Nanobody mutations at the surface of a FeoA-like protein

The target is ferrous iron transporter FeoA-like domain-containing protein.

Target sequence: MQTLREAKCGQTVTVVKITGEGATKRRIMDMGITKGTQIYIRKVAPLGDPVEVTVRGYELSIRKADAEIILVE

Starting nanobody sequence, with each chain numbered sequentially as shown: QLQLVESGGGLVQPGGSLRLSCEASGFTMRLPIMGWYRQAPGKQRELVAFILVGGYTDYADSVKGRFTISRDNAKNTVYLQMNSLRPEDTAIYYCATSRHLTSDYDGAFKYWGKGTPVTVSS

This is the structural model for those sequences.
């Protein structure tokens, strides 16, 4: 189990949980990222920010702070 | 090429209702964000409401409680139910979207429809 920030380009990972609190967790879930969601890692920018993914059929750039609170397997 | 086509505008009396629709074509993936803007004569274009693919919605203060945004992800279609219409709601209503979203919402709408006019008067 790792955070989304640690996932490698070319992997498809599955969300285990979101560890953030309140508004941040809500914002991530509002983008369609919930337990069991599959995320494909398209690119990882220098320093791991942002992480470029495909999720639920759309492209999303995930900032480092948000990627750090999304646990995946 | 992504195209947005609005429909449902027209003339309606104060207190009346209209339902706007906007269909996105030329893109087979789900759009992460869809929204409605409006522009009255002599005014700047303003955000009315937006909806994310995950269901989150937000509204301009001036329309809260009267307007409801919704979407059909299977069709990439967004709707705006406008109730309790007032003369100040008179504007051209534009559908807008983007193919890309950033997790902190730092993304501008990139694609715009041609607009559908709404007139509220007796």
């Amino acid at each position: 189990m790792q955070t989304l920030r640690e996932a490698k380009c070319g992997q498809t990972v599955t969300v285990v949980k979101i560890t953030g609190e309140g508004a941040t967790k809500r914002r991530i879930m509002d983008m369609g990222i919930t337990k069991g969601t599959q995320i494909y890692i398209r690119k990882v920018a220098p320093l791991g920010d942002p992480v470029e993914v495909t999720v639920r059929g759309y492209e999303l750039s995930i900032r480092k702070a948000d990627a750090e609170i999304i646990l995946v397997e | 090429q992504l195209q947005l086509v609005e429909s449902g505008g027209g003339l309606v009396q104060p207190g009346g209702s209209l339902r706007l629709s906007c269909e996105a074509s030329g893109f087979t993936m789900r759009l992460p964000i869809m929204g409605w803007y409006r522009q009255a004569p002599g005014k700047q274009r303003e955000l009315v409401a937006f909806i994310l693919v995950g269901g989150y919605t937000d509204y301009a203060d001036s329309v809260k409680g009267r307007f409801t945004i919704s979407r059909d992800n299977a069709k990439n279609t967004v709707y705006l139910q406008m109730n309790s219409l007032r003369p100040e709601d008179t504007a051209i209503y534009y559908c807008a979207t983007s193919r890309h979203l950033t997790s902190d919402y730092d993304g501008a709408f990139k694609y715009w429809g041609k607009g559908t006019p709404v007139t509220v008067s007796s």

All structures and binding effects described here are predicted by computation rather than measured in a laboratory.

Design 1. The starting nanobody is the first baseline. In its CDR2 loop, Val53 rests against target Tyr58, while Gly54 only grazes target Asp30 and Gly32. What does V53L/G54T do?

Prediction: The pair is computed to be strongly favorable and becomes the baseline. Thr54 hydrogen-bonds to the backbone of target Asp30 and packs against that residue and its neighbor Met31. Leu53 stays on target Tyr58, which binder Leu101 now also reaches. Threonine plausibly helps by placing a small side chain against the target helix where glycine has none, although this design alone cannot separate the two mutations.

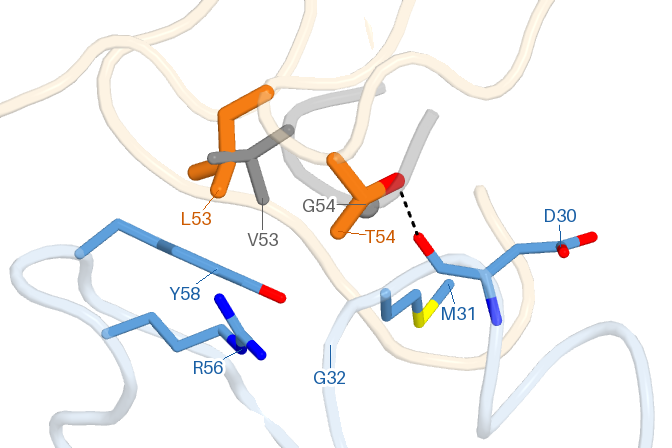
V53L/G54T near target Asp30, Met31 and Tyr58, with old side chains in gray, new ones in orange and target residues in blue. In every panel, a dashed line is a polar contact in that particular model; the text goes by what most predictions agree on, which may be fewer bonds.

Design 2. Binder Thr54 holds target Asp30 and Met31. In CDR3, Ser103 makes hydrogen bonds with target Arg27, Ser61, Arg63 and Asp66, mostly involving backbone atoms, and lies against target Ile62. How does T54P/S103N fare?

Prediction: It is computed to be strongly unfavorable, and no reliable bound arrangement emerges. Proline removes a hydroxyl and restricts the backbone, while asparagine may be too long for the space serine occupies. Either or both could be responsible.

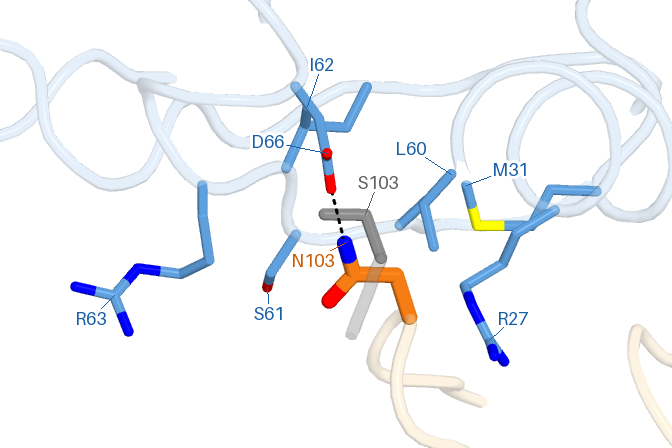
S103N among target Arg27, Ser61, Ile62, Arg63 and Asp66.

Design 3. Arg30 in CDR1 lightly brushes target Arg56, Gly57 and Tyr58, and Tyr105 in CDR3 lies against Arg27 and Met31 of the target helix. What follows from R30S/Y105A?

Prediction: The effect is computed to be very unfavorable, and the nanobody cannot be placed with confidence. Alanine lacks the ring that covers the helix, which is a reasonable explanation, but a cost from shortening binder Arg30 cannot be excluded.

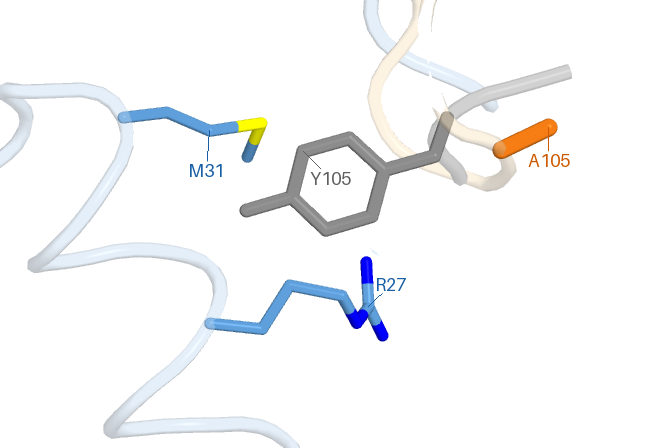
Y105A beside target Arg27 and Met31.

Design 4. Pro32 in CDR1 sits against target Tyr58. What is the effect of P32N?

Prediction: This single mutation is computed to be strongly unfavorable, leaving no dependable model of the contacts. Proline offers a nonpolar ring that suits an aromatic neighbor, and it also stiffens its loop. The polar, more flexible asparagine may give up both advantages.

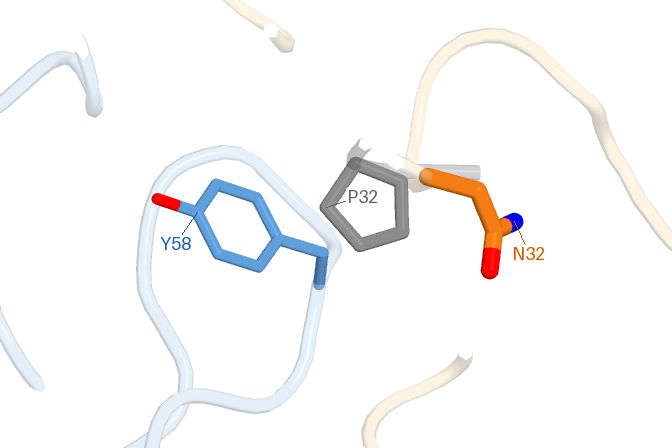
P32N overlaid on the baseline pose, next to target Tyr58.

Design 5. Binder Arg30 has only glancing contact with target Arg56, Gly57 and Tyr58. Does R30Y, which trades a positive charge for an aromatic ring, matter?

Prediction: The exchange is computed to be about neutral, so the baseline keeps arginine. Tyr30 just skims target Gly57 and Tyr58. Neither side chain is closely engaged, which probably explains why such different residues fare alike.

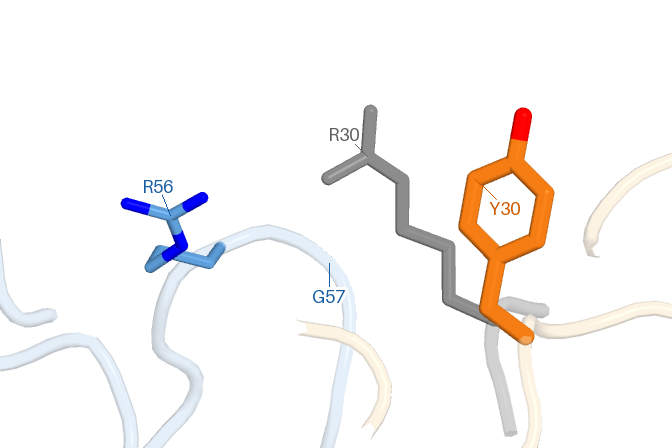
R30Y near target Arg56 and Gly57.

Design 6. Two binder tyrosines meet the target helix: Tyr56 in CDR2 touches target Asp30, and Tyr105 touches target Arg27 and Met31. What happens with Y56W/Y105V?

Prediction: Together the mutations are computed to be highly unfavorable, and the binding geometry becomes uncertain. Tryptophan may be too bulky at its site, or valine too short to cover the helix. Both also remove a hydroxyl, and their shares of the loss are unknown.

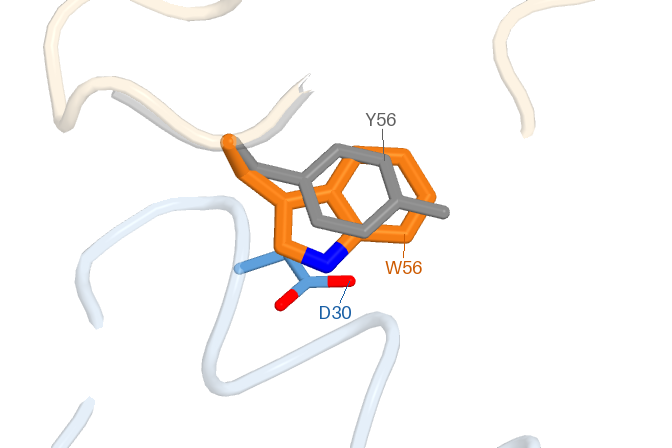
Y56W superimposed on the baseline pose, beside target Asp30.

Design 7. Binder Ser103 is hydrogen-bonded to target Asp66, among other partners, and nearby Tyr105 covers target Arg27 and Met31. How does S103D/Y105I compare with the baseline?

Prediction: It is computed to be unfavorable by a wide margin, with no trustworthy model of the complex. Aspartate would bring a negative charge close to target Asp66, and isoleucine replaces a flat ring with a branched chain. Either is a plausible cause.

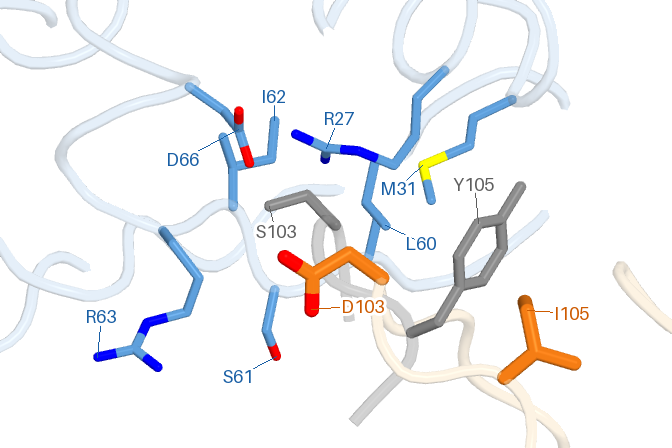
S103D/Y105I overlaid on the baseline pose, with target Arg27, Met31, Ser61, Arg63 and Asp66.

Design 8. His100 in CDR3 leans on target Glu59 and hydrogen-bonds to target Ser61, whose backbone also pairs with that of binder Ser103. What does H100R/S103D do?

Prediction: The combination is computed to be strongly unfavorable and yields no convincing bound structure. It shares S103D with the previous design, which makes repulsion from target Asp66 a suspect. Arginine's own effect at binder position 100 cannot be read from this pair.

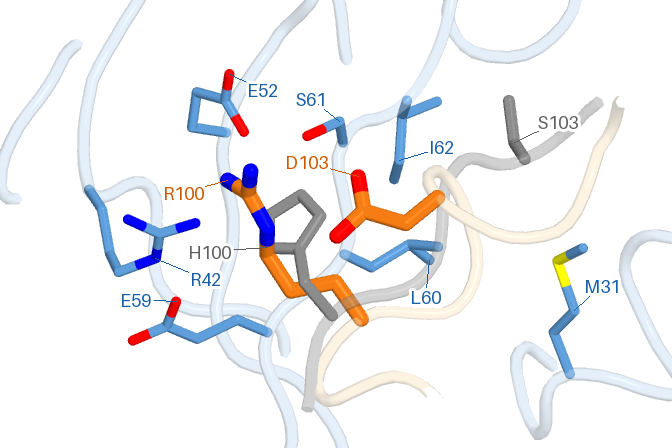
H100R/S103D placed on the baseline pose, near target Glu52, Glu59, Ser61 and Ile62.

Design 9. Binder His100 lies over the target's strands, contacting Glu59 and Ser61 there. What is the result of H100K?

Prediction: The mutation is computed to be favorable and joins V53L/G54T in the baseline. Lys100 preserves both contacts and adds a salt bridge to target Glu52. Lysine is longer than histidine and more reliably positive, so it likely suits this acidic patch in both reach and charge.

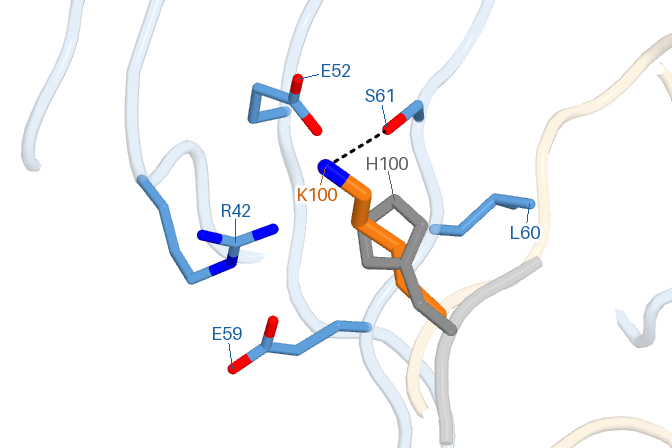
H100K with target Glu52, Glu59 and Ser61.

Design 10. Binder Ser103 nestles against target Ile62 and Asp66, within hydrogen bonds that also involve target Arg27, Ser61 and Arg63. What comes of S103Y?

Prediction: Tyrosine is computed to be very unfavorable here. Tyr103 only packs against target Arg63, and the hydrogen bonds at this position disappear. Binder Leu52 and Thr54 lose target Met31, and binder Thr102 loses target Ser61, although binder Met29 gains target Gly57. The site seems to need a small residue, with a large ring disturbing CDR2 as well as CDR3.

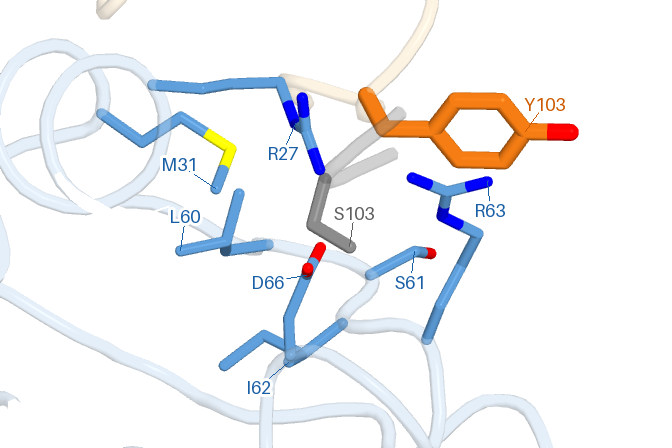
S103Y amid target Arg27, Ser61, Ile62, Arg63 and Asp66.

Design 11. Asp106 in CDR3 has no lasting contact with the target. What does D106E change?

Prediction: It is computed to be essentially neutral and is not carried forward. Glu106 finds no steady partner either. Retaining the charge while adding one methylene group probably leaves the interface much as it is.

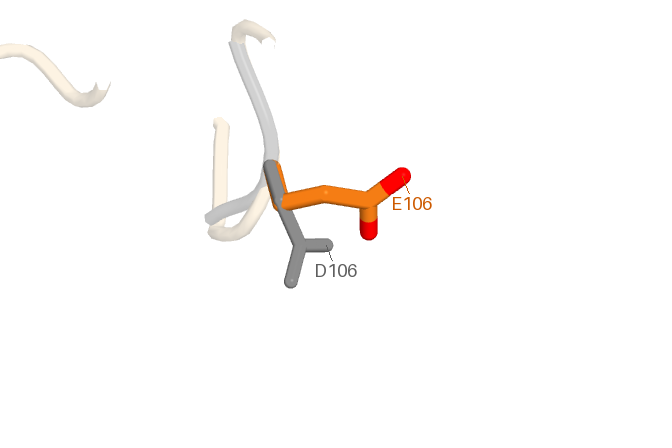
D106E, with no target residue near enough to be shown.

Design 12. Binder Tyr105 rests on target Arg27 and Met31. How does Y105F, which removes its hydroxyl, fare?

Prediction: The change is computed to be strongly unfavorable. Phe105 keeps the ring but has no persistent contact with the target. The hydroxyl may help seat the ring, though the modelled contacts show no hydrogen bond to explain this. The earlier alanine, valine and isoleucine replacements lack that group too, so they may have contributed to their designs' losses.

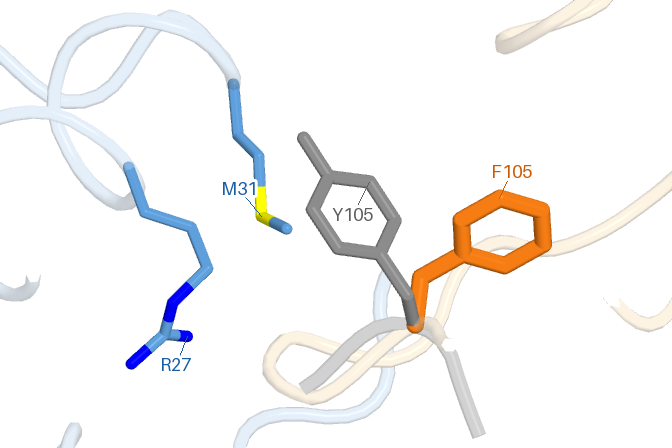
Y105F next to target Arg27 and Met31.

Design 13. Binder Leu53 is in contact with target Tyr58. What is the effect of L53M?

Prediction: Methionine is computed to be roughly neutral, and leucine stays in the baseline. Met53 meets the same target tyrosine. The two side chains are nonpolar and similar in volume, so they presumably offer the ring comparable surfaces.

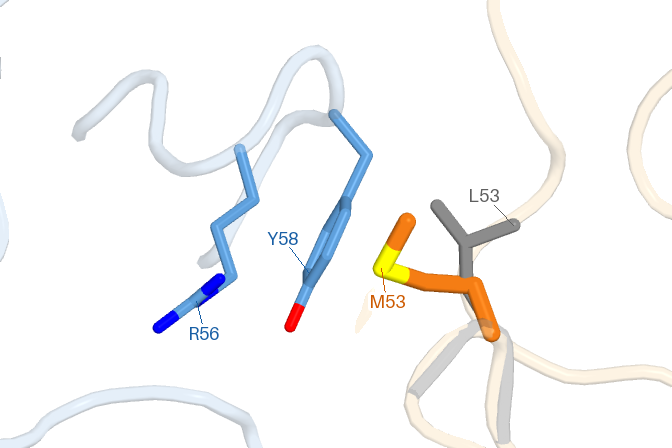
L53M near target Arg56 and Tyr58.

Design 14. Binder Lys100 forms a salt bridge with target Glu52, lies along target Glu59 and hydrogen-bonds to target Ser61. What happens with K100Y?

Prediction: The result is computed to be highly unfavorable. Tyr100 retains only the packing against target Glu59. Binder Thr102 also loses target Ser61 and Arg63, while binder Ser103 gains target Met31. An uncharged ring cannot replace the salt bridge, and its bulk may shift the adjoining stretch of CDR3.

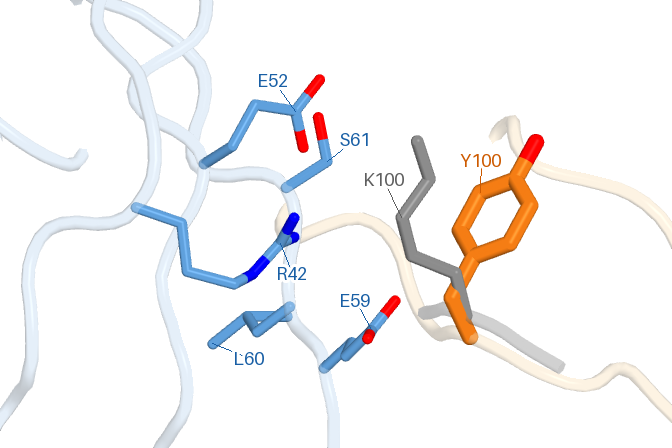
K100Y with target Glu52, Glu59 and Ser61.

Design 15. Leu101 in CDR3 fits among target Met31, Tyr58 and Leu60, while its backbone pairs with target Glu59 and Ser61. How does L101F compare?

Prediction: It is computed to be strongly unfavorable, and the nanobody's placement is too uncertain to show new contacts. Both residues are hydrophobic, so shape is the likelier issue. A rigid ring may not fit between the target's helix and strand without straining the backbone hydrogen bonds.

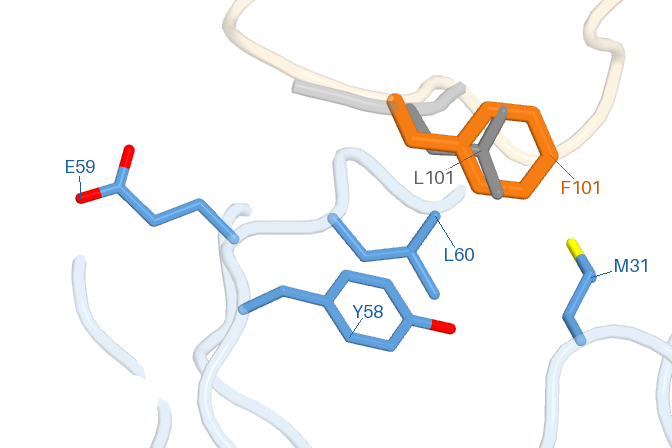
L101F among target Met31, Tyr58, Glu59 and Leu60.

Design 16. Binder Leu53 still lies against target Tyr58. What does L53V, a return to the starting residue, do?

Prediction: The reversal is computed to be favorable and becomes the baseline. Val53 keeps the contact with target Tyr58, though binder Leu101 loses its own. In CDR1, Met29 now packs against target Gly57, and Arg30 forms a backbone hydrogen bond with that same glycine. The smaller valine may let CDR1 settle closer. This also suggests that G54T supplies the gain in design 1.

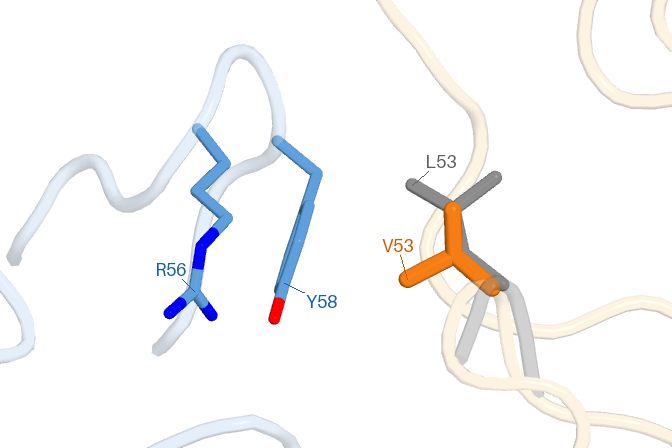
L53V beside target Arg56 and Tyr58.

Design 17. Binder Tyr56 leans against target Asp30. What is the outcome of Y56M?

Prediction: The mutation is computed to be about neutral, so tyrosine is retained. Met56 still touches target Asp30, while binder Leu52 and Tyr105 lose contact with target Met31 at little apparent net cost. An aromatic ring does not seem essential at position 56.

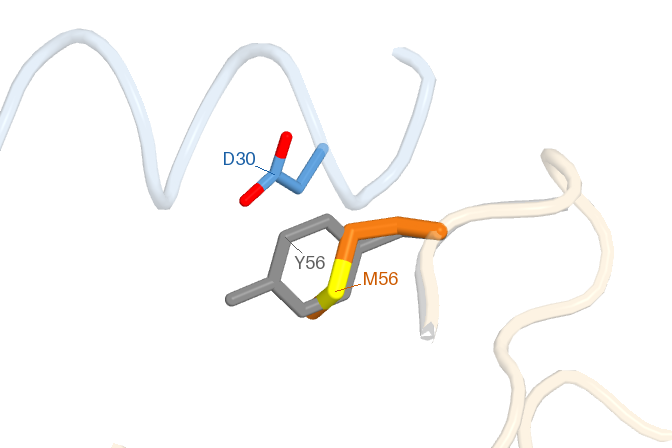
Y56M next to target Asp30.

The best design overall is design 16. It differs from the start by G54T/H100K, is computed to be far more favorable, and has a confidently modelled interface.

Final nanobody sequence: QLQLVESGGGLVQPGGSLRLSCEASGFTMRLPIMGWYRQAPGKQRELVAFILVTGYTDYADSVKGRFTISRDNAKNTVYLQMNSLRPEDTAIYYCATSRKLTSDYDGAFKYWGKGTPVTVSS

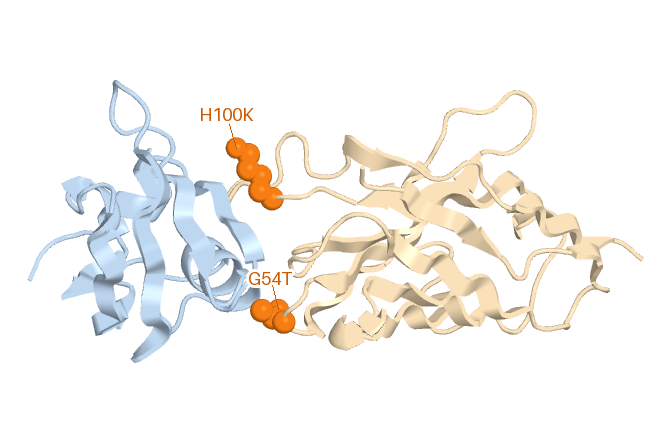
The whole final complex, with the target in pale blue, the binder in pale orange and the G54T/H100K side chains as orange spheres.

The predictions favor a binder whose CDR3 pairs with the target strand at Glu59 and Ser61 and presents closely fitting side chains. At binder position 100 they prefer lysine, which reaches target Glu52. At 101 they prefer leucine against target Met31 and Leu60, at 103 a small serine that hydrogen-bonds to target Asp66, and at 105 tyrosine, hydroxyl included, against target Arg27 and Met31. Binder Thr102 and Asp104 also engage target Arg63, the latter through a salt bridge, but neither is varied here.

In CDR2, the predictions favor threonine at 54 against the target helix and compact valine at 53 against target Tyr58, a ring that Pro32 of CDR1 also touches. There is some latitude at binder positions 30, 56 and 106, which accept tyrosine, methionine and glutamate, respectively, with little computed change.

The mutations to avoid, according to the predictions, are tyrosine at binder position 100 or 103, phenylalanine at 101 or 105, and asparagine at 32. Aspartate or asparagine at 103 and proline at 54 also look risky, although they appear only alongside other mutations.